User: What is the target, and where does the binder sit?

Model: It is ribonuclease H from Caenorhabditis, possibly just one domain of it. The site spans a helix carrying W19, K23 and I26, strand residues Y5, Y34, K35 and K36, and nearby loops.

User: The target sequence is: MSKFYGVAHGFKRGVFTEWAEAKKQIDKFPQPVYKKFETEEEAQKYVDDRKPKKVESTFPESTHDTYYAVARGHSVGVFTNYNEVKEHIKNYPQPLHKKWSTLEEAIAYFHKYYEGKEEAKKAENEEKPDKSEKRESKRKADQEESVEKKKKKKF

The starting design, a 66-residue minibinder, is: MSPALEAELRDMADYMAKRYVRNGGTGGREAVLAIAREILTPSDFRYFRMYMGDEIDAALRRYRAQ

Backbone model:
Amino acid sequence: MSKFYGVAHGFKRGVFTEWAEAKKQIDKFPQPVYKKFETEEEAQKYVDDRKPKKVESTFPESTHDTYYAVARGHSVGVFTNYNEVKEHIKNYPQPLHKKWSTLEEAIAYFHKYYEGKEEAKKAENEEKPDKSEKRESKRKADQEESVEKKKKKKF
Amino acid sequence: MSPALEAELRDMADYMAKRYVRNGGTGGREAVLAIAREILTPSDFRYFRMYMGDEIDAALRRYRAQ
Repeated sequence: MSKFYGVAHGFKRGVFTEWAEAKKQIDKFPQPVYKKFETEEEAQKYVDDRKPKKVESTFPESTHDTYYAVARGHSVGVFTNYNEVKEHIKNYPQPLHKKWSTLEEAIAYFHKYYEGKEEAKKAENEEKPDKSEKRESKRKADQEESVEKKKKKKF
Repeated sequence: MSPALEAELRDMADYMAKRYVRNGGTGGREAVLAIAREILTPSDFRYFRMYMGDEIDAALRRYRAQ
């Protein structure tokens, strides 16, 4: 009754009542976001506040010099206009985004950190640019470790 | 603290230590406690801080040896 796990970012988002269930959604998920609460209402609000309003399913053409992957934000996906990206992350708790020089890299980052998917290149298990993500995530990691979350429950 | 809560907190200590090491963390028990303070309710964190130190230390050693 006093254990509700809000998984805001994990394999499945939602509120779970057992640690084992929440752990399944965050274990091996890169940079999960979850927190334990005394009430279901608090946990649900935590998850809802971190749900994107829109998941952009179409990607831009590979004709640009710069791409922005947004894995956590009001809208998520891959974008080319930084002014648009600023609106996607403004006032969003624990945003996660990164600039890339190629569309392929941006798409791979998005699928990895939004869905927890390992792309064909196995980037998460390799020496991908974790250091640059670590640097940007360093301040976020301190916040994210403190407010890490879970996936939305299916019910 | 109930046996069920103790078992849960013990597994959480192991998990938090594992993720901390896998993310390149080089600190000790206090770093994992700081993480747990942000994740757990205040009452659960008081028990965690009181009883999970040795588990955290052991887990940090375990995952750094891998």

How are mutants judged?

Model: Each is compared with the template, the best design so far. All structures and effects come from computed models of the complex, not from measurement.

User: What does E to R at position 8 do?

Model: Binder E8, in the first helix, forms salt bridges with target K3 and K36, hydrogen-bonds to Y5 and rests against W19. With arginine, predicted binding is much weaker. The mutant cannot be placed reliably, probably because a positive charge now faces the lysines.

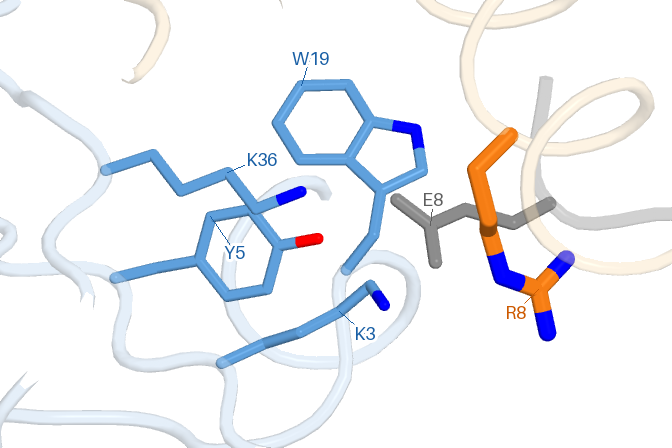
E to R at position 8 beside target K3, Y5, W19 and K36, with the old side chain gray, the new one orange and target residues blue. These views use one predicted model apiece and draw its polar contacts as dashes; some don't hold up in repeat predictions, and the text doesn't count them.

User: And E to Y at position 8, with R to S at position 19?

Model: Alongside E8, this replaces binder R19, which hydrogen-bonds to the backbone of target I26 and F29 and lies against P32. The pair is predicted to diminish binding sharply. No dependable arrangement emerges. Tyrosine lacks the charge and serine the reach of the originals, so either could be responsible.

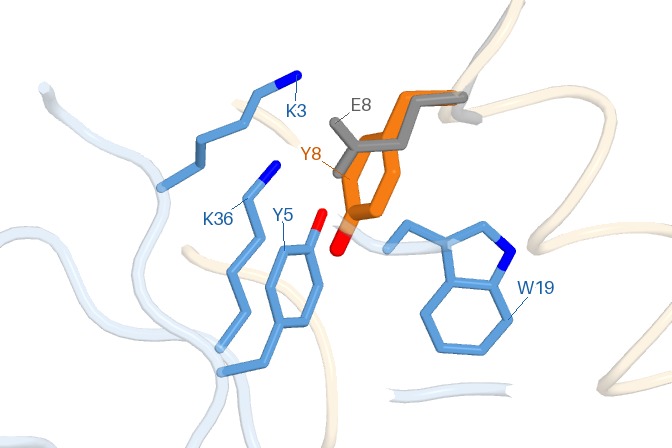
E to Y at position 8, overlaid on the template's complex, with target K3, Y5, W19 and K36.

User: What about R to E at position 19 and D to A at position 44?

Model: R19 holds that target backbone, while D44, in the binder's third helix, pairs with target K36. Predicted binding is weaker. E19 lands near the similarly charged target D27, and A44 has no lasting partner. The binder moves, losing its links from E8 to target K3 and from E38 to target K35. Repulsion and the missing salt bridges may both contribute.

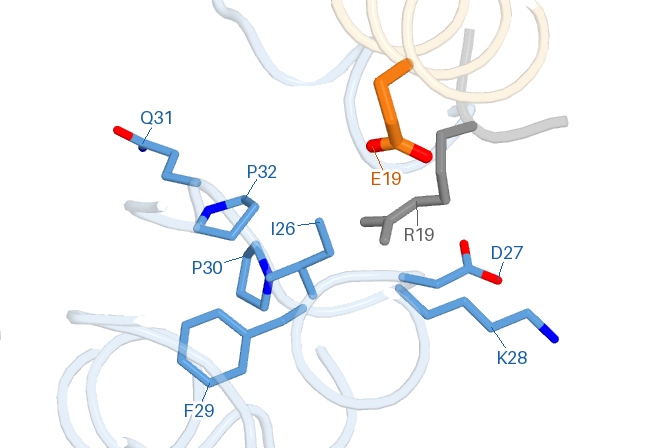
R to E at position 19, with the target stretch from I26 to P32.

User: Take N to D at position 23 with D to Q at position 44.

Model: Binder N23 has no consistent target contact, and D44 has its salt bridge to target K36. These swaps are predicted to diminish binding. D23 stays unengaged, Q44 meets K36 through packing and a hydrogen bond, and the repositioned binder loses its backbone bond to target K35. A neutral amide may suit the lysine less well, though neither swap is isolated.

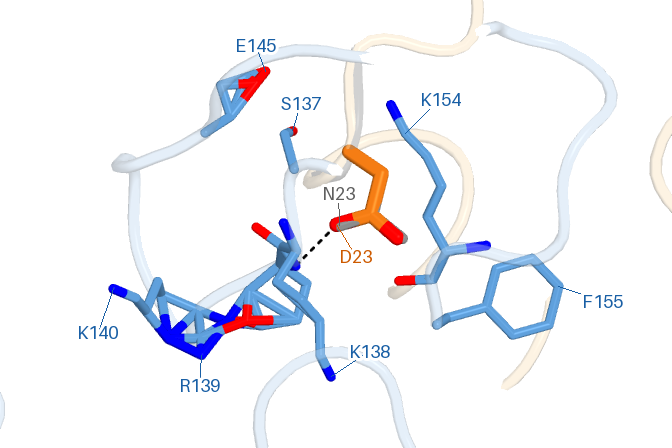
N to D at position 23, with the old binder overlaid on the new arrangement, and target residues including K138, R139 and K140.

User: How about N to E at position 23 and E to Q at position 38?

Model: N23 is unengaged, while binder E38, in the second helix, makes that backbone hydrogen bond to target K35. Predicted binding is stronger, and this mutant becomes the template. The contacts do not explain why: E23 finds no regular partner, Q38 only grazes K35, and E8 loses target K3 as the binder resettles.

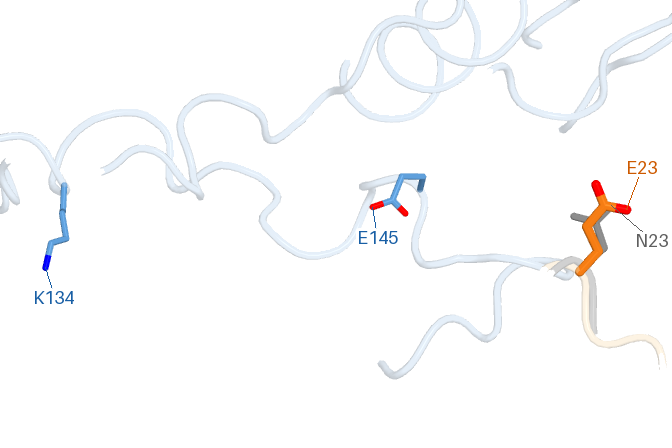
N to E at position 23, with target K134 and E145.

User: What happens with S to E at position 2 and Y to R at position 15?

Model: Binder S2 just brushes target M1. Y15, in the first helix, nestles among target W19, K23, I26, D27 and Y34 and hydrogen-bonds to the I26 backbone. Here predicted binding is far weaker. E2 leans on M1, while R15 pairs with D27 but sits beside the positive K23. Binder K18 loses its own bridge to D27, and D11 its packing with target W19. Losing the ring is a plausible cause, though two residues change.

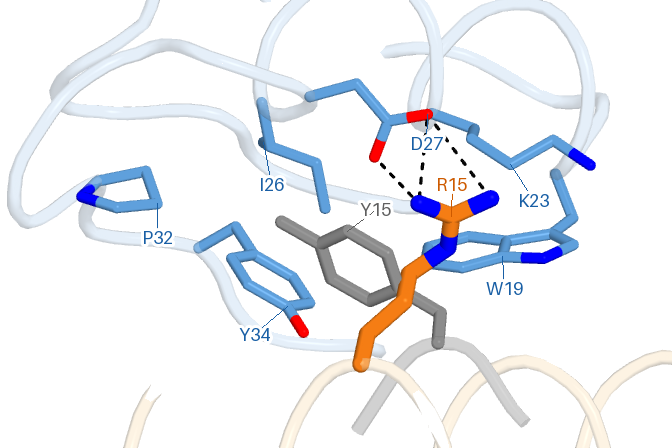
Y to R at position 15, with target W19, K23, I26, D27 and Y34.

User: And T to P at position 41?

Model: Binder T41 lies in the loop after the second helix, against target K36, F37 and E38. Proline is predicted to boost binding and joins the template. P41 keeps K36 and E38, and in the adjusted fit binder L40 meets K36 while S43 hydrogen-bonds to target E38. Proline restricts the backbone, which may hold the loop in a suitable shape.

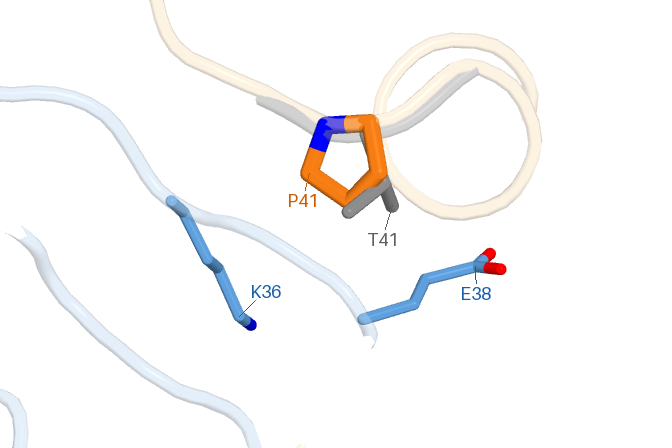
T to P at position 41, with the old binder overlaid on the new arrangement, and target K36 and E38.

User: What about E to K at position 8?

Model: In this template, E8 touches target Y5 and W19 and bridges to K36. Lysine makes predicted binding much weaker. As with arginine, no reliable placement appears, again suggesting that this lysine-lined spot repels positive charge.

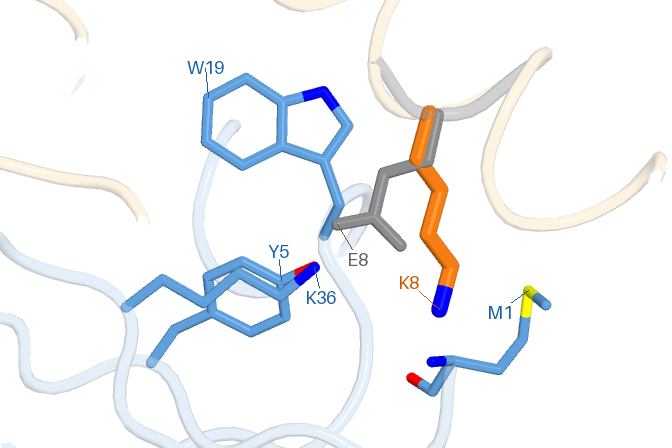
E to K at position 8, overlaid on the template's complex, with target Y5, W19 and K36.

User: Consider M to W at position 12 with R to E at position 22.

Model: Binder M12 rests against target W19, and R22 has no stable contact. Together the swaps are predicted to diminish binding greatly. W12 reaches target Y5, W19 and Y34, but the binder moves and its Y15 leaves Y34. E22 remains unengaged. The bulky ring may crowd the interface, although the charge reversal could also matter.

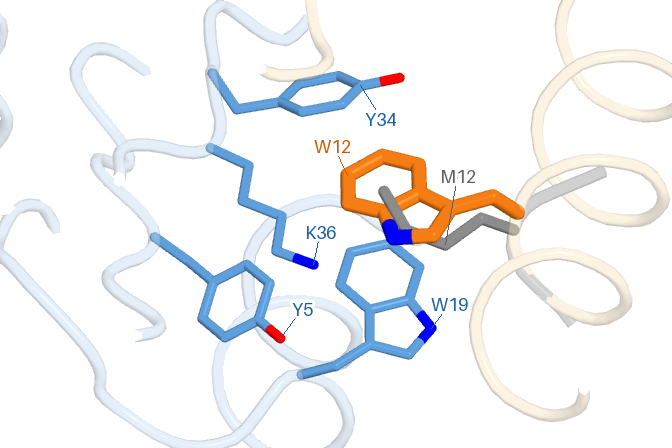
M to W at position 12, with target Y5, W19, Y34 and K36.

User: What of Q to I at position 38 and P to D at position 41?

Model: Binder Q38 skims target K35, and P41 sits against target K36 and E38. This mutant's predicted binding is far weaker. I38 restores the backbone bond to K35, but D41 loses K36 and brings its negative charge up to target E38. That repulsion and a looser loop are likely causes, with isoleucine's share unknown.

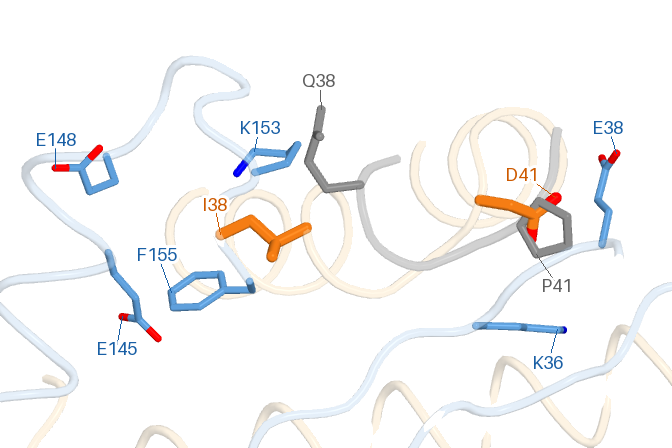
Q to I at position 38 and P to D at position 41, with target residues including K36 and E38.

User: Does S to A at position 2 matter?

Model: In this template, S2 has no persistent target contact. Predicted binding is essentially unchanged, so serine stays. The binder's placement varies, but A2 is equally unengaged, suggesting that the hydroxyl contributes little.

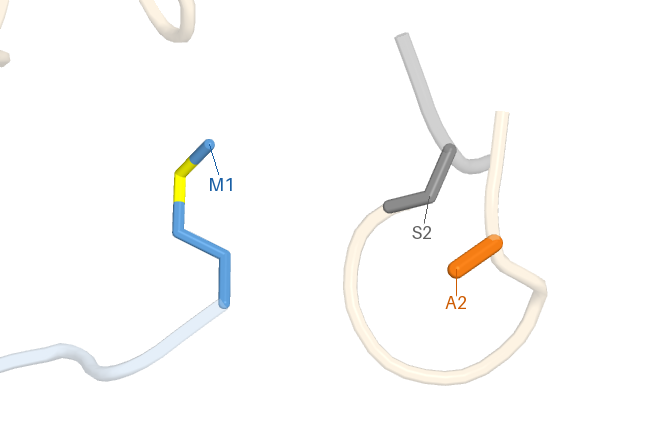
S to A at position 2, with target M1.

User: And Y to R at position 15 alone?

Model: Y15 still lies between target W19, K23, I26, D27 and Y34. By itself, arginine is predicted to diminish binding severely. R15 bridges to D27 and touches I26 and the like-charged K23, but loses W19 and Y34. Binder R19 also trades its backbone bonds to target I26 and F29 for one to P32. A salt bridge apparently cannot replace the ring's broad packing.

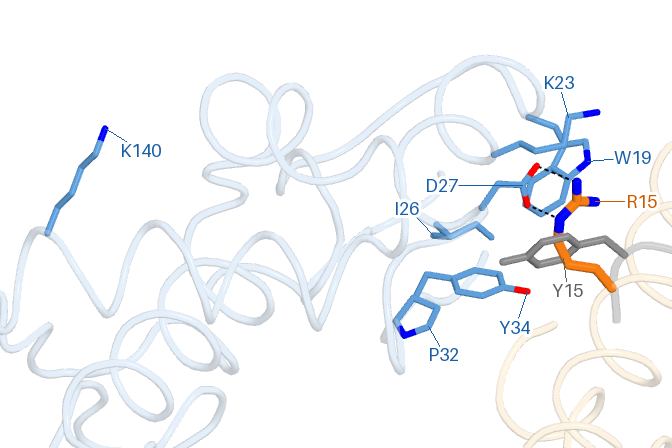
Y to R at position 15, with target residues including W19, K23, I26, D27 and Y34.

User: How does E to M at position 23 fare?

Model: Binder E23 makes only glancing contact with target Q31. With methionine, predicted binding is weaker. M23 just brushes target D142, and the binder moves, breaking the bond from its R19 to the target I26 backbone. The effect may be indirect, since position 23's own contacts explain little.

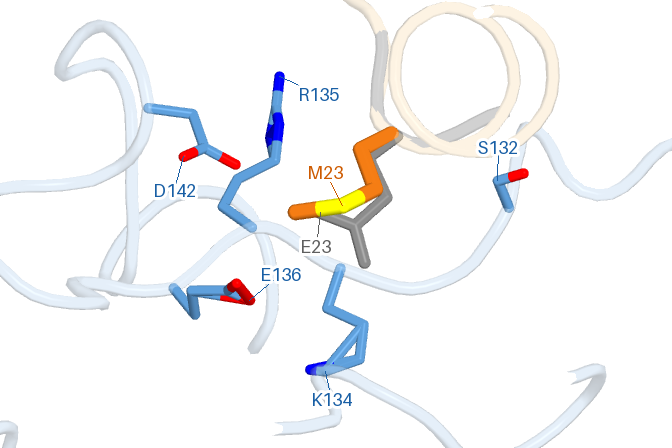
E to M at position 23, with the old binder overlaid on the new arrangement, and target residues including K134, R135 and D142.

User: What about Y to E at position 15?

Model: This removes the ring lying across target W19, K23, I26, D27 and Y34. Predicted binding is much weaker. E15 keeps none of that packing and sits near the negative D27. With both charges faring poorly, this spot seems to need a broad, uncharged surface.

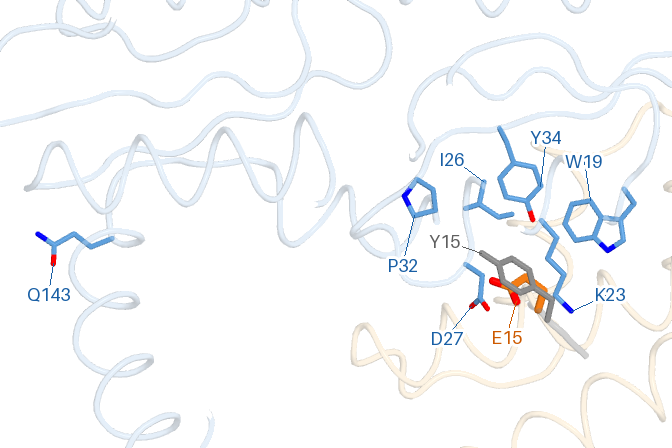
Y to E at position 15, with target residues including W19, K23, I26 and D27.

User: And Y to F at position 15?

Model: Besides its packing, tyrosine hydrogen-bonds to the target I26 backbone through its hydroxyl. Phenylalanine is predicted to boost binding, and the template takes it on. F15 keeps target W19, K23, I26 and D27 while giving up Y34 and the hydrogen bond. The ring appears to be what counts, and it may settle more comfortably without a polar tip.

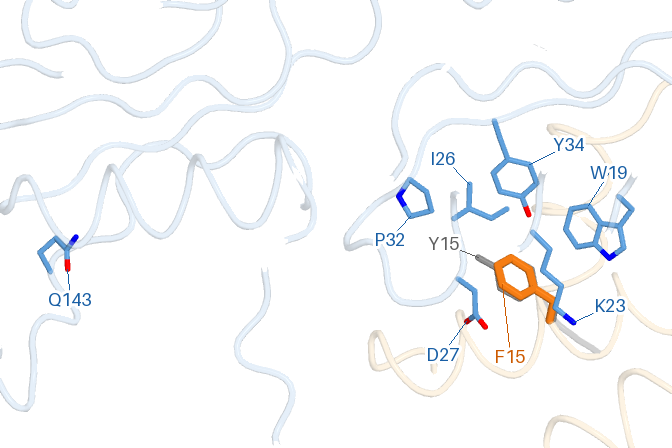
Y to F at position 15, with target residues including W19, K23, I26, D27 and Y34.

User: What does I to F at position 39 do?

Model: Binder I39, in the second helix, touches target Y34 and makes a backbone-to-backbone hydrogen bond with K36. Predicted binding is weaker with phenylalanine. F39 retains both and adds packing with target Y5, W19, K35 and K36, while the binder moves. The added contacts do not account for the drop, though the ring may be too large to fit easily.

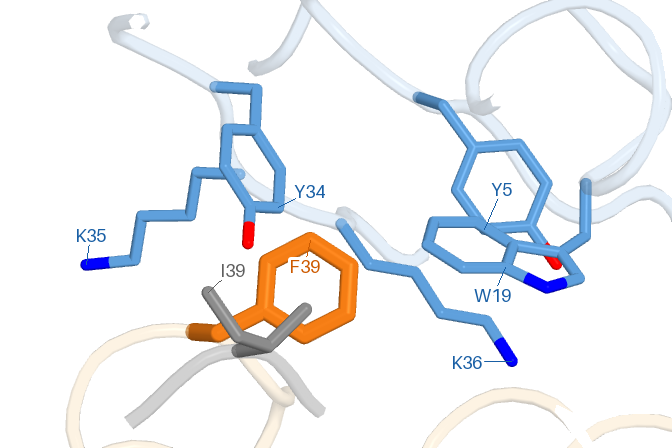
I to F at position 39, with target Y5, W19, Y34, K35 and K36.

User: Take E to V at position 8 with D to E at position 11.

Model: Here E8 engages target K3, K36, Y5 and W19. Binder D11 bridges to target K23, and both touches and hydrogen-bonds to W19. The swaps are predicted to diminish binding heavily. V8 and E11 keep only their packing with W19. Valine cannot form the polar bonds, and glutamate may be too long at position 11, but their effects cannot be separated.

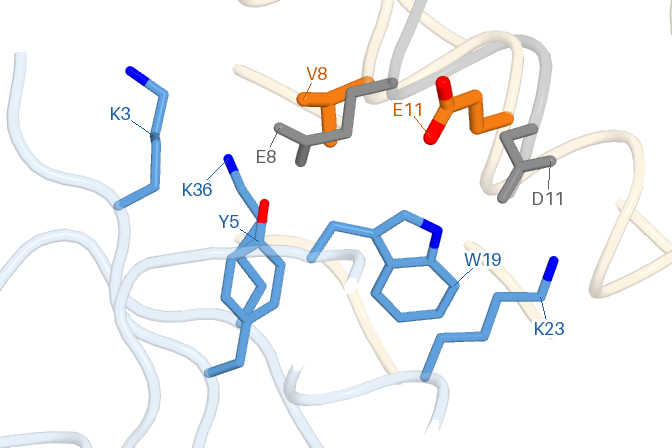
E to V at position 8 and D to E at position 11, with target K3, Y5, W19, K23 and K36.

User: Which design is best overall?

Model: The template carrying F15, E23, Q38 and P41. Its predicted binding is much stronger than the starting design's, and its interface is modelled with confidence.

Its sequence is: MSPALEAELRDMADFMAKRYVREGGTGGREAVLAIARQILPPSDFRYFRMYMGDEIDAALRRYRAQ

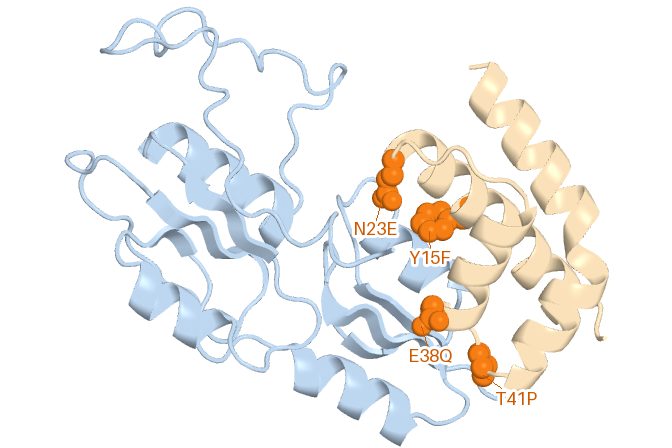
The whole final complex, with the target pale blue, the binder pale orange and side chains that differ from the start as orange spheres.

User: So what does this target want from a binder?

Model: The predictions favor an aromatic ring at binder position 15, phenylalanine over tyrosine, against target W19, K23 and I26. Around it they favor acids facing the target's lysines, most clearly E8 at K3 and K36. D11 at target K23, D44 at K36 and R19 at the target's loop backbone also look worth keeping, although they change only in double mutants.

Moderately sized hydrophobic residues, M12 and I39, suit target W19 and Y34, and proline at binder position 41 suits the surface at target K36 and E38. Binder E23 and Q38 help as a pair, for unclear reasons.

The predictions argue against positive charge at position 8, either charge at 15, methionine at 23 and phenylalanine at 39. Less certainly, they disfavor tryptophan at 12 and acids at 19 or 41, where the target's own acids lie close.